# Substitutions in a minibinder against a DUF1638 domain-containing protein

The binder covers a mostly helical surface of a DUF1638 domain-containing protein from Pseudomonadota. Phenylalanines, leucines and a valine form a hydrophobic patch there, bordered by charged side chains and loops. The binder is a helical protein of 70 residues that meets this surface with helices 1 and 3. All structures and outcomes are computed rather than measured, and each effect comes from comparing predicted interfaces.

Target sequence: MSIAESSSLLVIACGALAREIEWLRRNNDWQSVSVKCLDAELHNRPEKIPEKLDAVIAENHNQFDQIFVAYGDCGTGGGIDKVLARWNLERLPGAHCYAFYATEARFNALADAEPGTFYLTDFLVRHFDRLVVRGLKLDRHPQLLQEFFGHYRRVVYLAQQDDEQLQLAARRAADYLGLRFETLTTGMGELGQHLERQVINLQHASGAHHAAH

Starting binder sequence: MTLQEIMKLMKKAVKAGDLEELERVRKKFQEYSKEEMKKKKDEDELYSVLLLYIIMERKFDYYLKALKKQ

Each step alters the parent sequence, meaning the best design so far, and is compared with it. Substituted residues always belong to the binder.

## Step 1: Met7Leu and Leu51Tyr

Met7, in helix 1, lies against target Glu147 and Phe148, and Leu51, in helix 3, against target Phe118 and Val132. The pair is disfavored by the calculation and is dropped. No reliable binding geometry emerges. Tyrosine may be too large or polar for the hydrophobic patch, although its effect cannot be separated from that of Met7Leu.

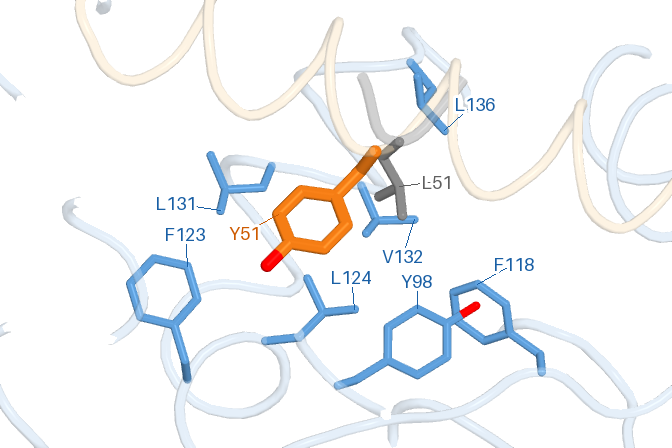
Leu51Tyr is shown near target Phe118, Leu124 and Val132, with the old side chain gray, the new one orange and target residues blue. Only one of the repeated predictions is pictured each time, with dashes for its possible hydrogen bonds; a bond that most other predictions lack is treated as absent in the text.

## Step 2: Asp44Arg and Arg58Leu

In helix 3, Asp44 forms a salt bridge with target Arg130, while Arg58 hydrogen-bonds to the backbone of target Thr117 and touches Tyr152. The calculation strongly disfavors this variant and cannot place it with confidence. Arginine at 44 would face another positive charge, and leucine at 58 cannot make the side-chain hydrogen bond, so either may contribute.

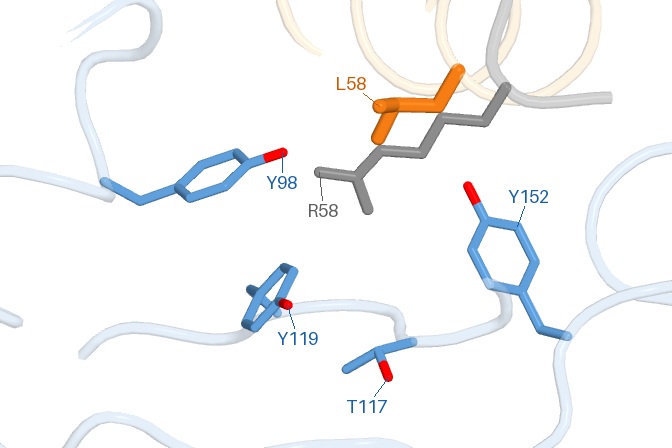
Arg58Leu is shown with target Thr117, Tyr119 and Tyr152.

## Step 3: Met7Tyr and Tyr47Trp

Met7 contacts target Glu147 and Phe148, and Tyr47, in helix 3, rests on target Phe123 and Leu131. This combination is disfavored, and its position on the target is uncertain. Both new side chains are bulkier and may not fit where the originals do.

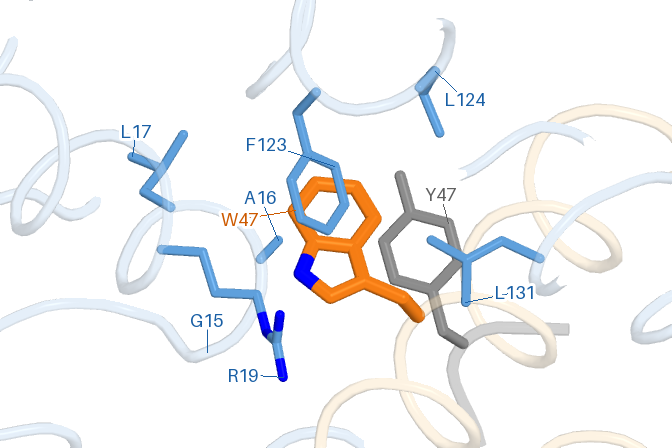
Tyr47Trp is shown with target Phe123, Leu124 and Leu131.

## Step 4: Tyr47Ile and Leu52Phe

The Tyr47 ring meets target Phe123 and Leu131, and Leu52, further along helix 3, meets target Leu136 and Phe148. The calculation disfavors the change and yields no dependable contacts. Both replacements are hydrophobic, which suggests that shape also matters at one or both sites.

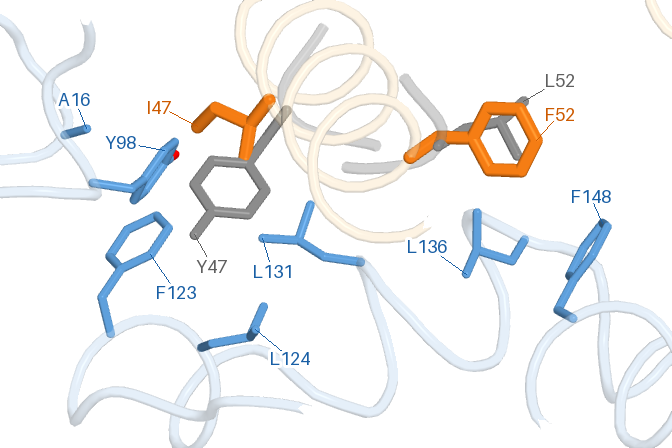
Tyr47Ile and Leu52Phe are shown with target Phe123, Leu131, Leu136 and Phe148.

## Step 5: Leu51Val and Tyr62Thr

Leu51 touches target Phe118 and Val132, and Tyr62, late in helix 3, leans on target His151. The variant is disfavored, with no well-defined placement. The shorter, β-branched side chains may fall short of these partners or suit the helix less well.

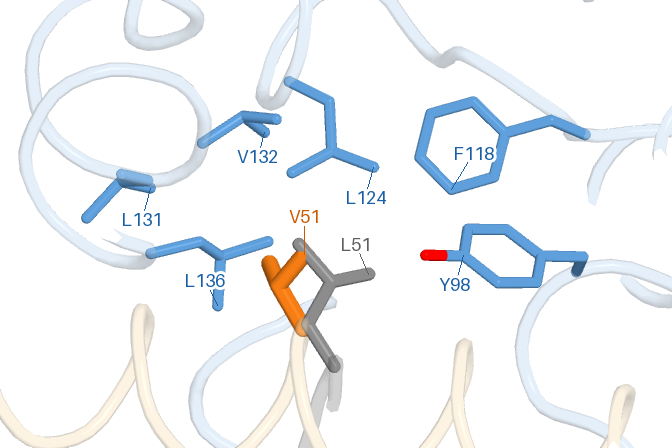
Leu51Val is shown with target Phe118, Leu124 and Val132.

## Step 6: Lys40Tyr and Leu51Tyr

Lys40 sits in a loop and has no consistent target partner, whereas Leu51 contacts target Phe118 and Val132. The pair is strongly disfavored by the calculation, and the modelled complex is unreliable. Leu51Tyr is shared with step 1, which casts suspicion on tyrosine here, though neither step isolates it.

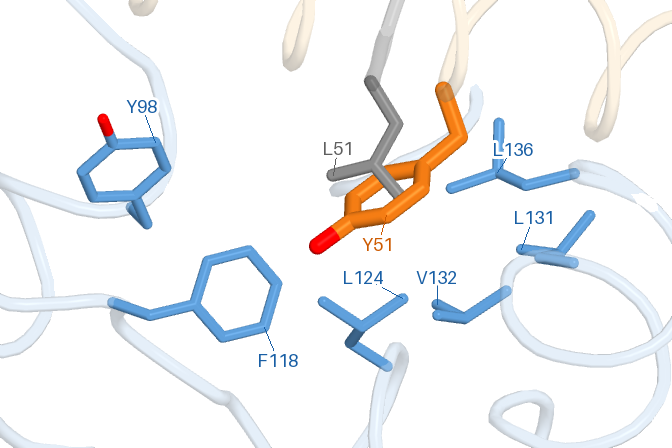
Leu51Tyr is shown with target Phe118, Val132 and Leu136.

## Step 7: Leu3Phe and Glu43Asn

Leu3, in helix 1, rests against target Phe148, and Glu43, in helix 3, grazes target Gly15. The calculation disfavors the variant, so the starting design is still the parent sequence. Without a trustworthy geometry, the contacts offer no explanation.

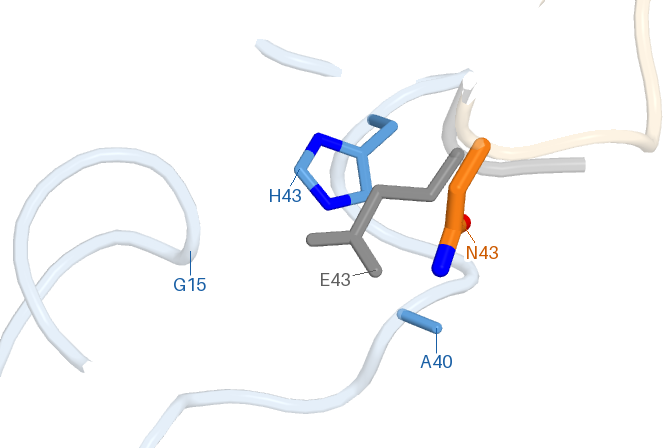
Glu43Asn is shown near target Gly15, Ala40 and His43, with the variant superimposed on the parent's pose.

## Step 8: Met37Asp and Ser48Asn

Met37, in helix 2, brushes target His43 and Asn44. Ser48, in helix 3, hydrogen-bonds to the backbone of target Leu131 and touches Gly135. This pair is favored by the calculation, and both substitutions enter the parent sequence.

Asp37 now lies against target Ala40, and Asn48 keeps the contacts that serine makes. The longer amide may reach the target backbone with better geometry, but the gain could equally come from position 37.

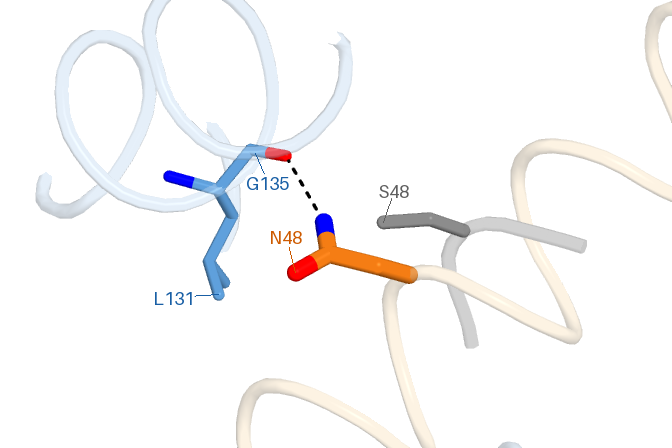
Ser48Asn is shown with target Leu131 and Gly135.

## Step 9: Lys11Arg and Arg58Phe

Lys11, in helix 1, forms a salt bridge with target Glu147. In this parent, Arg58 hydrogen-bonds to the backbone of target Pro115 and lies against Pro115 and Tyr152. The calculation favors the variant, which becomes the parent sequence.

Arg11 preserves the salt bridge. Phe58 gives up the hydrogen bond but spreads across target Pro115, Gly116, His151 and Tyr152, a loop surface that plausibly suits a flat ring. Elsewhere, binder Glu43 and Asp44 gain salt bridges with target Arg19, and binder Lys59 leaves target His151. Neither substitution can be credited alone.

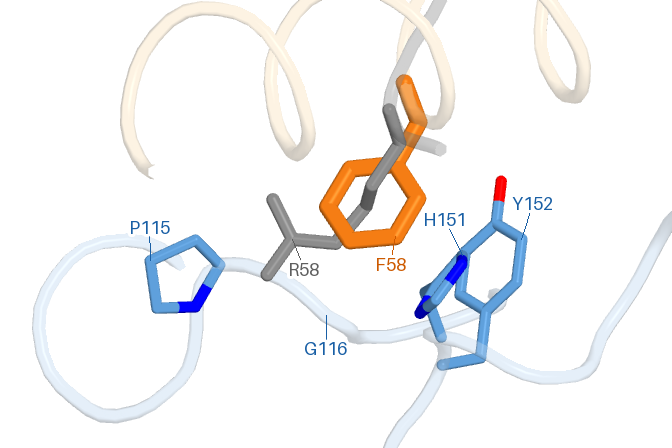
Arg58Phe is shown with target Pro115, Gly116, His151 and Tyr152.

## Step 10: Leu50Met and Phe58Asp

Leu50, in helix 3, touches target Gly15, Ala16 and His43, while Phe58 spans the target loops bearing Pro115 and Tyr152. The calculation is essentially indifferent, and the parent sequence is kept.

Met50 retains only target His43. Asp58 touches target Tyr152 and hydrogen-bonds to it, and binder Lys59 gains a backbone hydrogen bond with target His151. These polar contacts may offset the lost ring packing and the lost links to target Arg19.

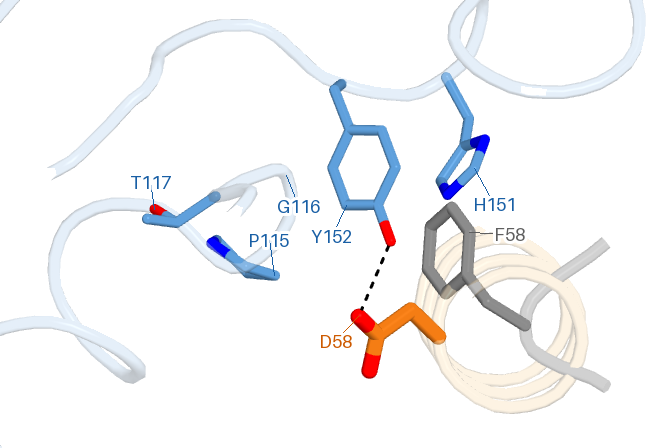
Phe58Asp is shown with target Pro115, His151 and Tyr152.

## Step 11: Asn48Ser and Phe58Gly

Asn48 bonds to the backbone of target Leu131, and Phe58 covers target Pro115, Gly116, His151 and Tyr152. The variant is strongly disfavored.

Ser48 still touches target Gly135 but lacks the hydrogen bond in this model, and Gly58 only skims target His151. Serine makes that bond in the starting design, so its loss may be indirect. Glycine probably costs both packing and helix stability, without the polar compensation that aspartate offers.

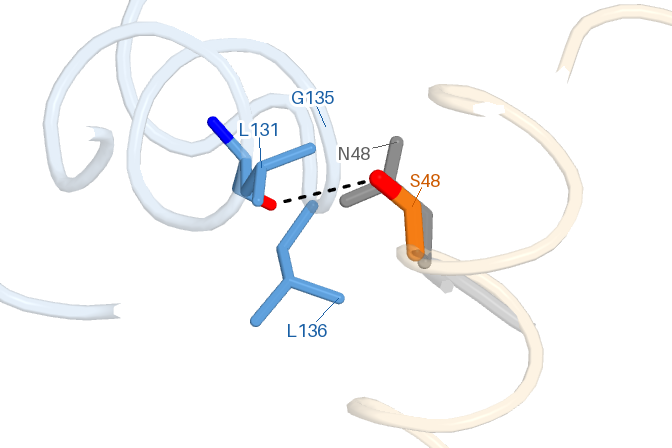
Asn48Ser is shown with target Leu131, Gly135 and Leu136.

## Step 12: Asp44Glu and Leu51Ile

Asp44 forms salt bridges with target Arg19 and Arg130 and lies against Arg130 and Leu131. Leu51 contacts target Phe118 and Val132. The calculation strongly disfavors the pair, conservative as it is.

Glu44 keeps only the bridge to target Arg130. Ile51 stays on target Val132 but exchanges Phe118 for Leu124 and Leu131. Since charge and hydrophobicity are preserved, side-chain length or branching is the likely cause.

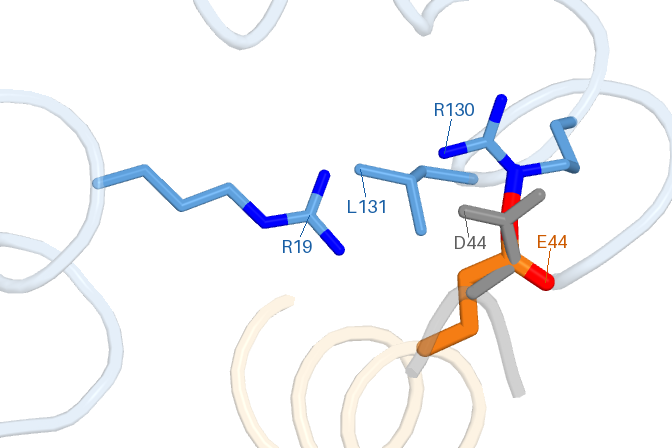
Asp44Glu is shown with target Arg19, Arg130 and Leu131.

## Step 13: Leu52Ala and Lys59Ala

Leu52 sits on target Phe148, and Lys59, also in helix 3, lies along target Glu147 and hydrogen-bonds to its backbone. The double truncation is strongly disfavored by the calculation, leaving no credible docked arrangement. Alanine is presumably too short to maintain either interaction.

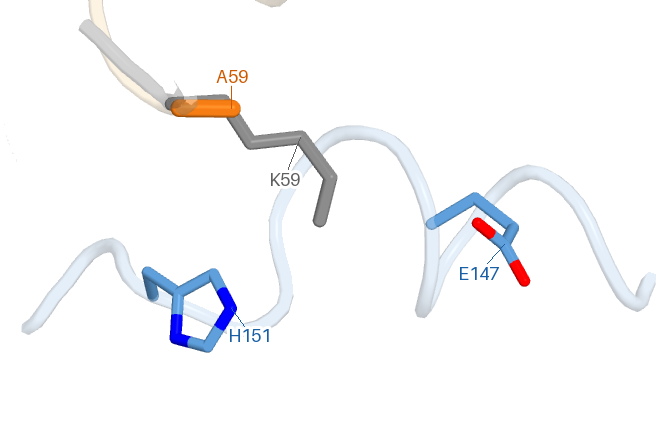
Lys59Ala is shown near target Glu147 and His151, with the variant superimposed on the parent's pose.

## Step 14: Leu51Arg and Leu52Thr

Leu51 faces target Phe118 and Val132, and Leu52 faces target Phe148. This variant is strongly disfavored and cannot be positioned reliably. Burying a charge and a hydroxyl in the hydrophobic patch would likely strip them of water with little in return.

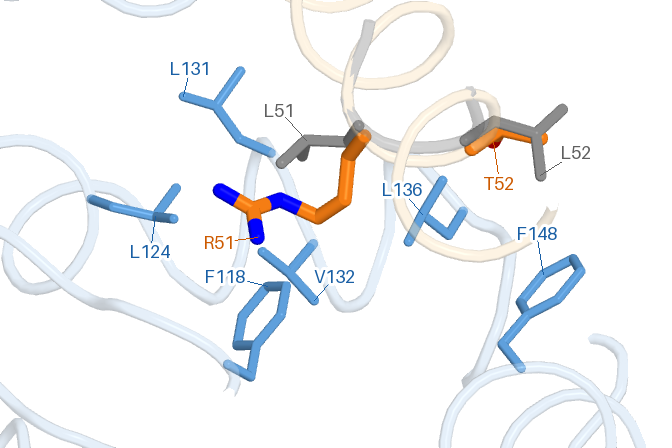
Leu51Arg and Leu52Thr are shown near target Phe118, Val132 and Phe148, with the variant superimposed on the parent's pose.

## Step 15: Val49Leu and Tyr63Glu

In helix 3, Val49 has no persistent target contact, while Tyr63 touches target His151 and hydrogen-bonds to it. The calculation favors these substitutions, and both are carried into the parent sequence.

Leu49 likewise finds no regular partner, and Glu63 keeps the hydrogen bond without the packing. Binder Leu51 gains contact with target Leu124, and binder Lys59 with target His151, while binder Glu43 loses a backbone hydrogen bond with target Arg19. The direct contacts do not explain the gain. Leucine and glutamate are better helix formers than the residues they replace and may steady helix 3.

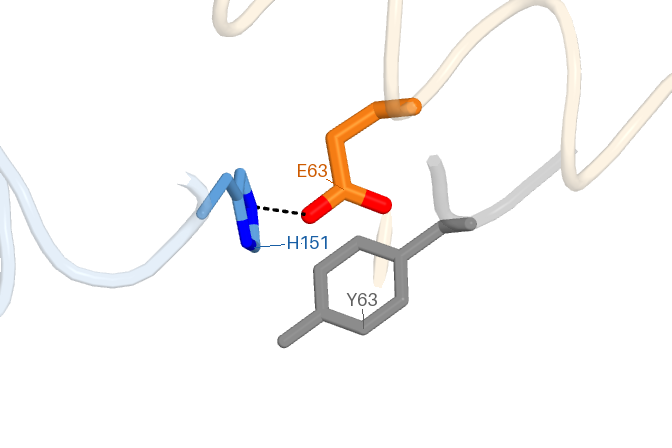
Tyr63Glu is shown with target His151.

## Step 16: Leu50Trp and Ile54Pro

In helix 3 of this parent, Leu50 makes no lasting target contact, and Ile54 only grazes target Tyr152. The pair is disfavored by the calculation. Trp50 reaches target Cys14, Gly15 and Ala40, and Pro54 meets target His43. Proline lacks the amide hydrogen that a helix needs, so distortion may outweigh the added contacts.

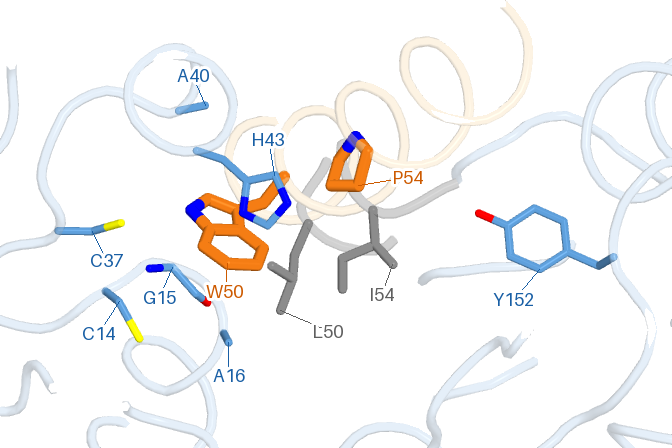
Leu50Trp and Ile54Pro are shown with target Cys14, Gly15, Ala40, His43 and Tyr152.

## Step 17: Phe58Leu and Tyr62Asn

Phe58 lies across target Pro115, Gly116, His151 and Tyr152, and Tyr62 rests on target His151. The calculation disfavors the variant, and the parent sequence stands. Leu58 reaches only target Tyr152, while Asn62 still touches His151. Leucine offers neither the coverage of phenylalanine nor the hydrogen bond of aspartate, which may explain the result, although losing the ring at 62 could also matter.

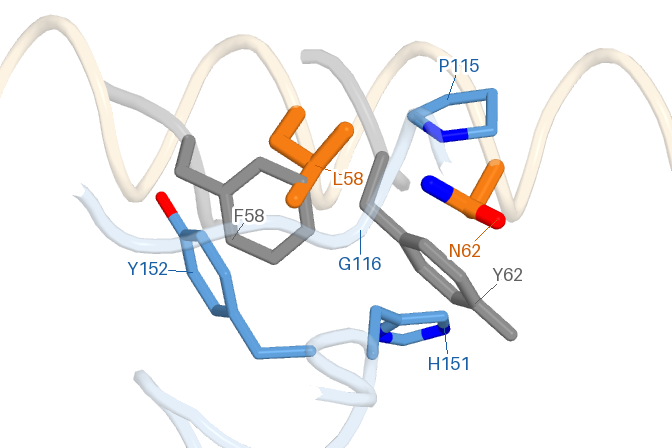
Phe58Leu and Tyr62Asn are shown with target Pro115, Gly116, His151 and Tyr152.

## The resulting design

The best design is that of step 15, carrying Lys11Arg, Met37Asp, Ser48Asn, Val49Leu, Arg58Phe and Tyr63Glu. The calculation strongly favors it over the starting design and models its interface with confidence.

Final binder sequence: MTLQEIMKLMRKAVKAGDLEELERVRKKFQEYSKEEDKKKKDEDELYNLLLLYIIMEFKFDYELKALKKQ

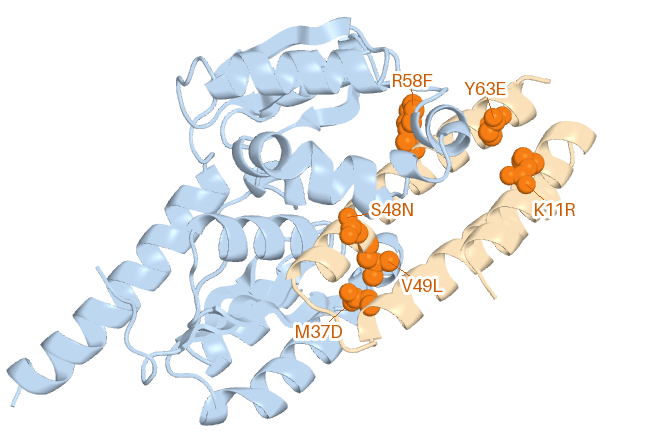
The final complex is shown with the target pale blue, the binder pale orange and the side chains that differ from the start as orange spheres.

## What this target wants from a binder

The predictions favor a closely fitted hydrophobic face on helix 3. Binder Tyr47 and Leu51 cover the region of target Phe123, Leu124 and Leu131, while binder Leu52, Ile55 and Met56, joined by Met7 from helix 1, surround target Phe148. Every variant that alters position 7, 47, 51 or 52 is disfavored, although each carries two substitutions. Positions 55 and 56 are untested.

At the rim, the favored designs match charges, with binder Asp44 opposite target Arg130 and binder Arg11 opposite target Glu147. Binder Asn48 and Lys59 hydrogen-bond to the target backbone, and binder Tyr62 and Glu63 engage target His151. Position 58 appears best served by an aromatic ring spanning the target loops, or comparably by an aspartate bonded to target Tyr152.

The predictions argue against charged, polar, reshaped or truncated side chains in the hydrophobic center, against reversing or lengthening the acid at 44, and against glycine or proline within helix 3.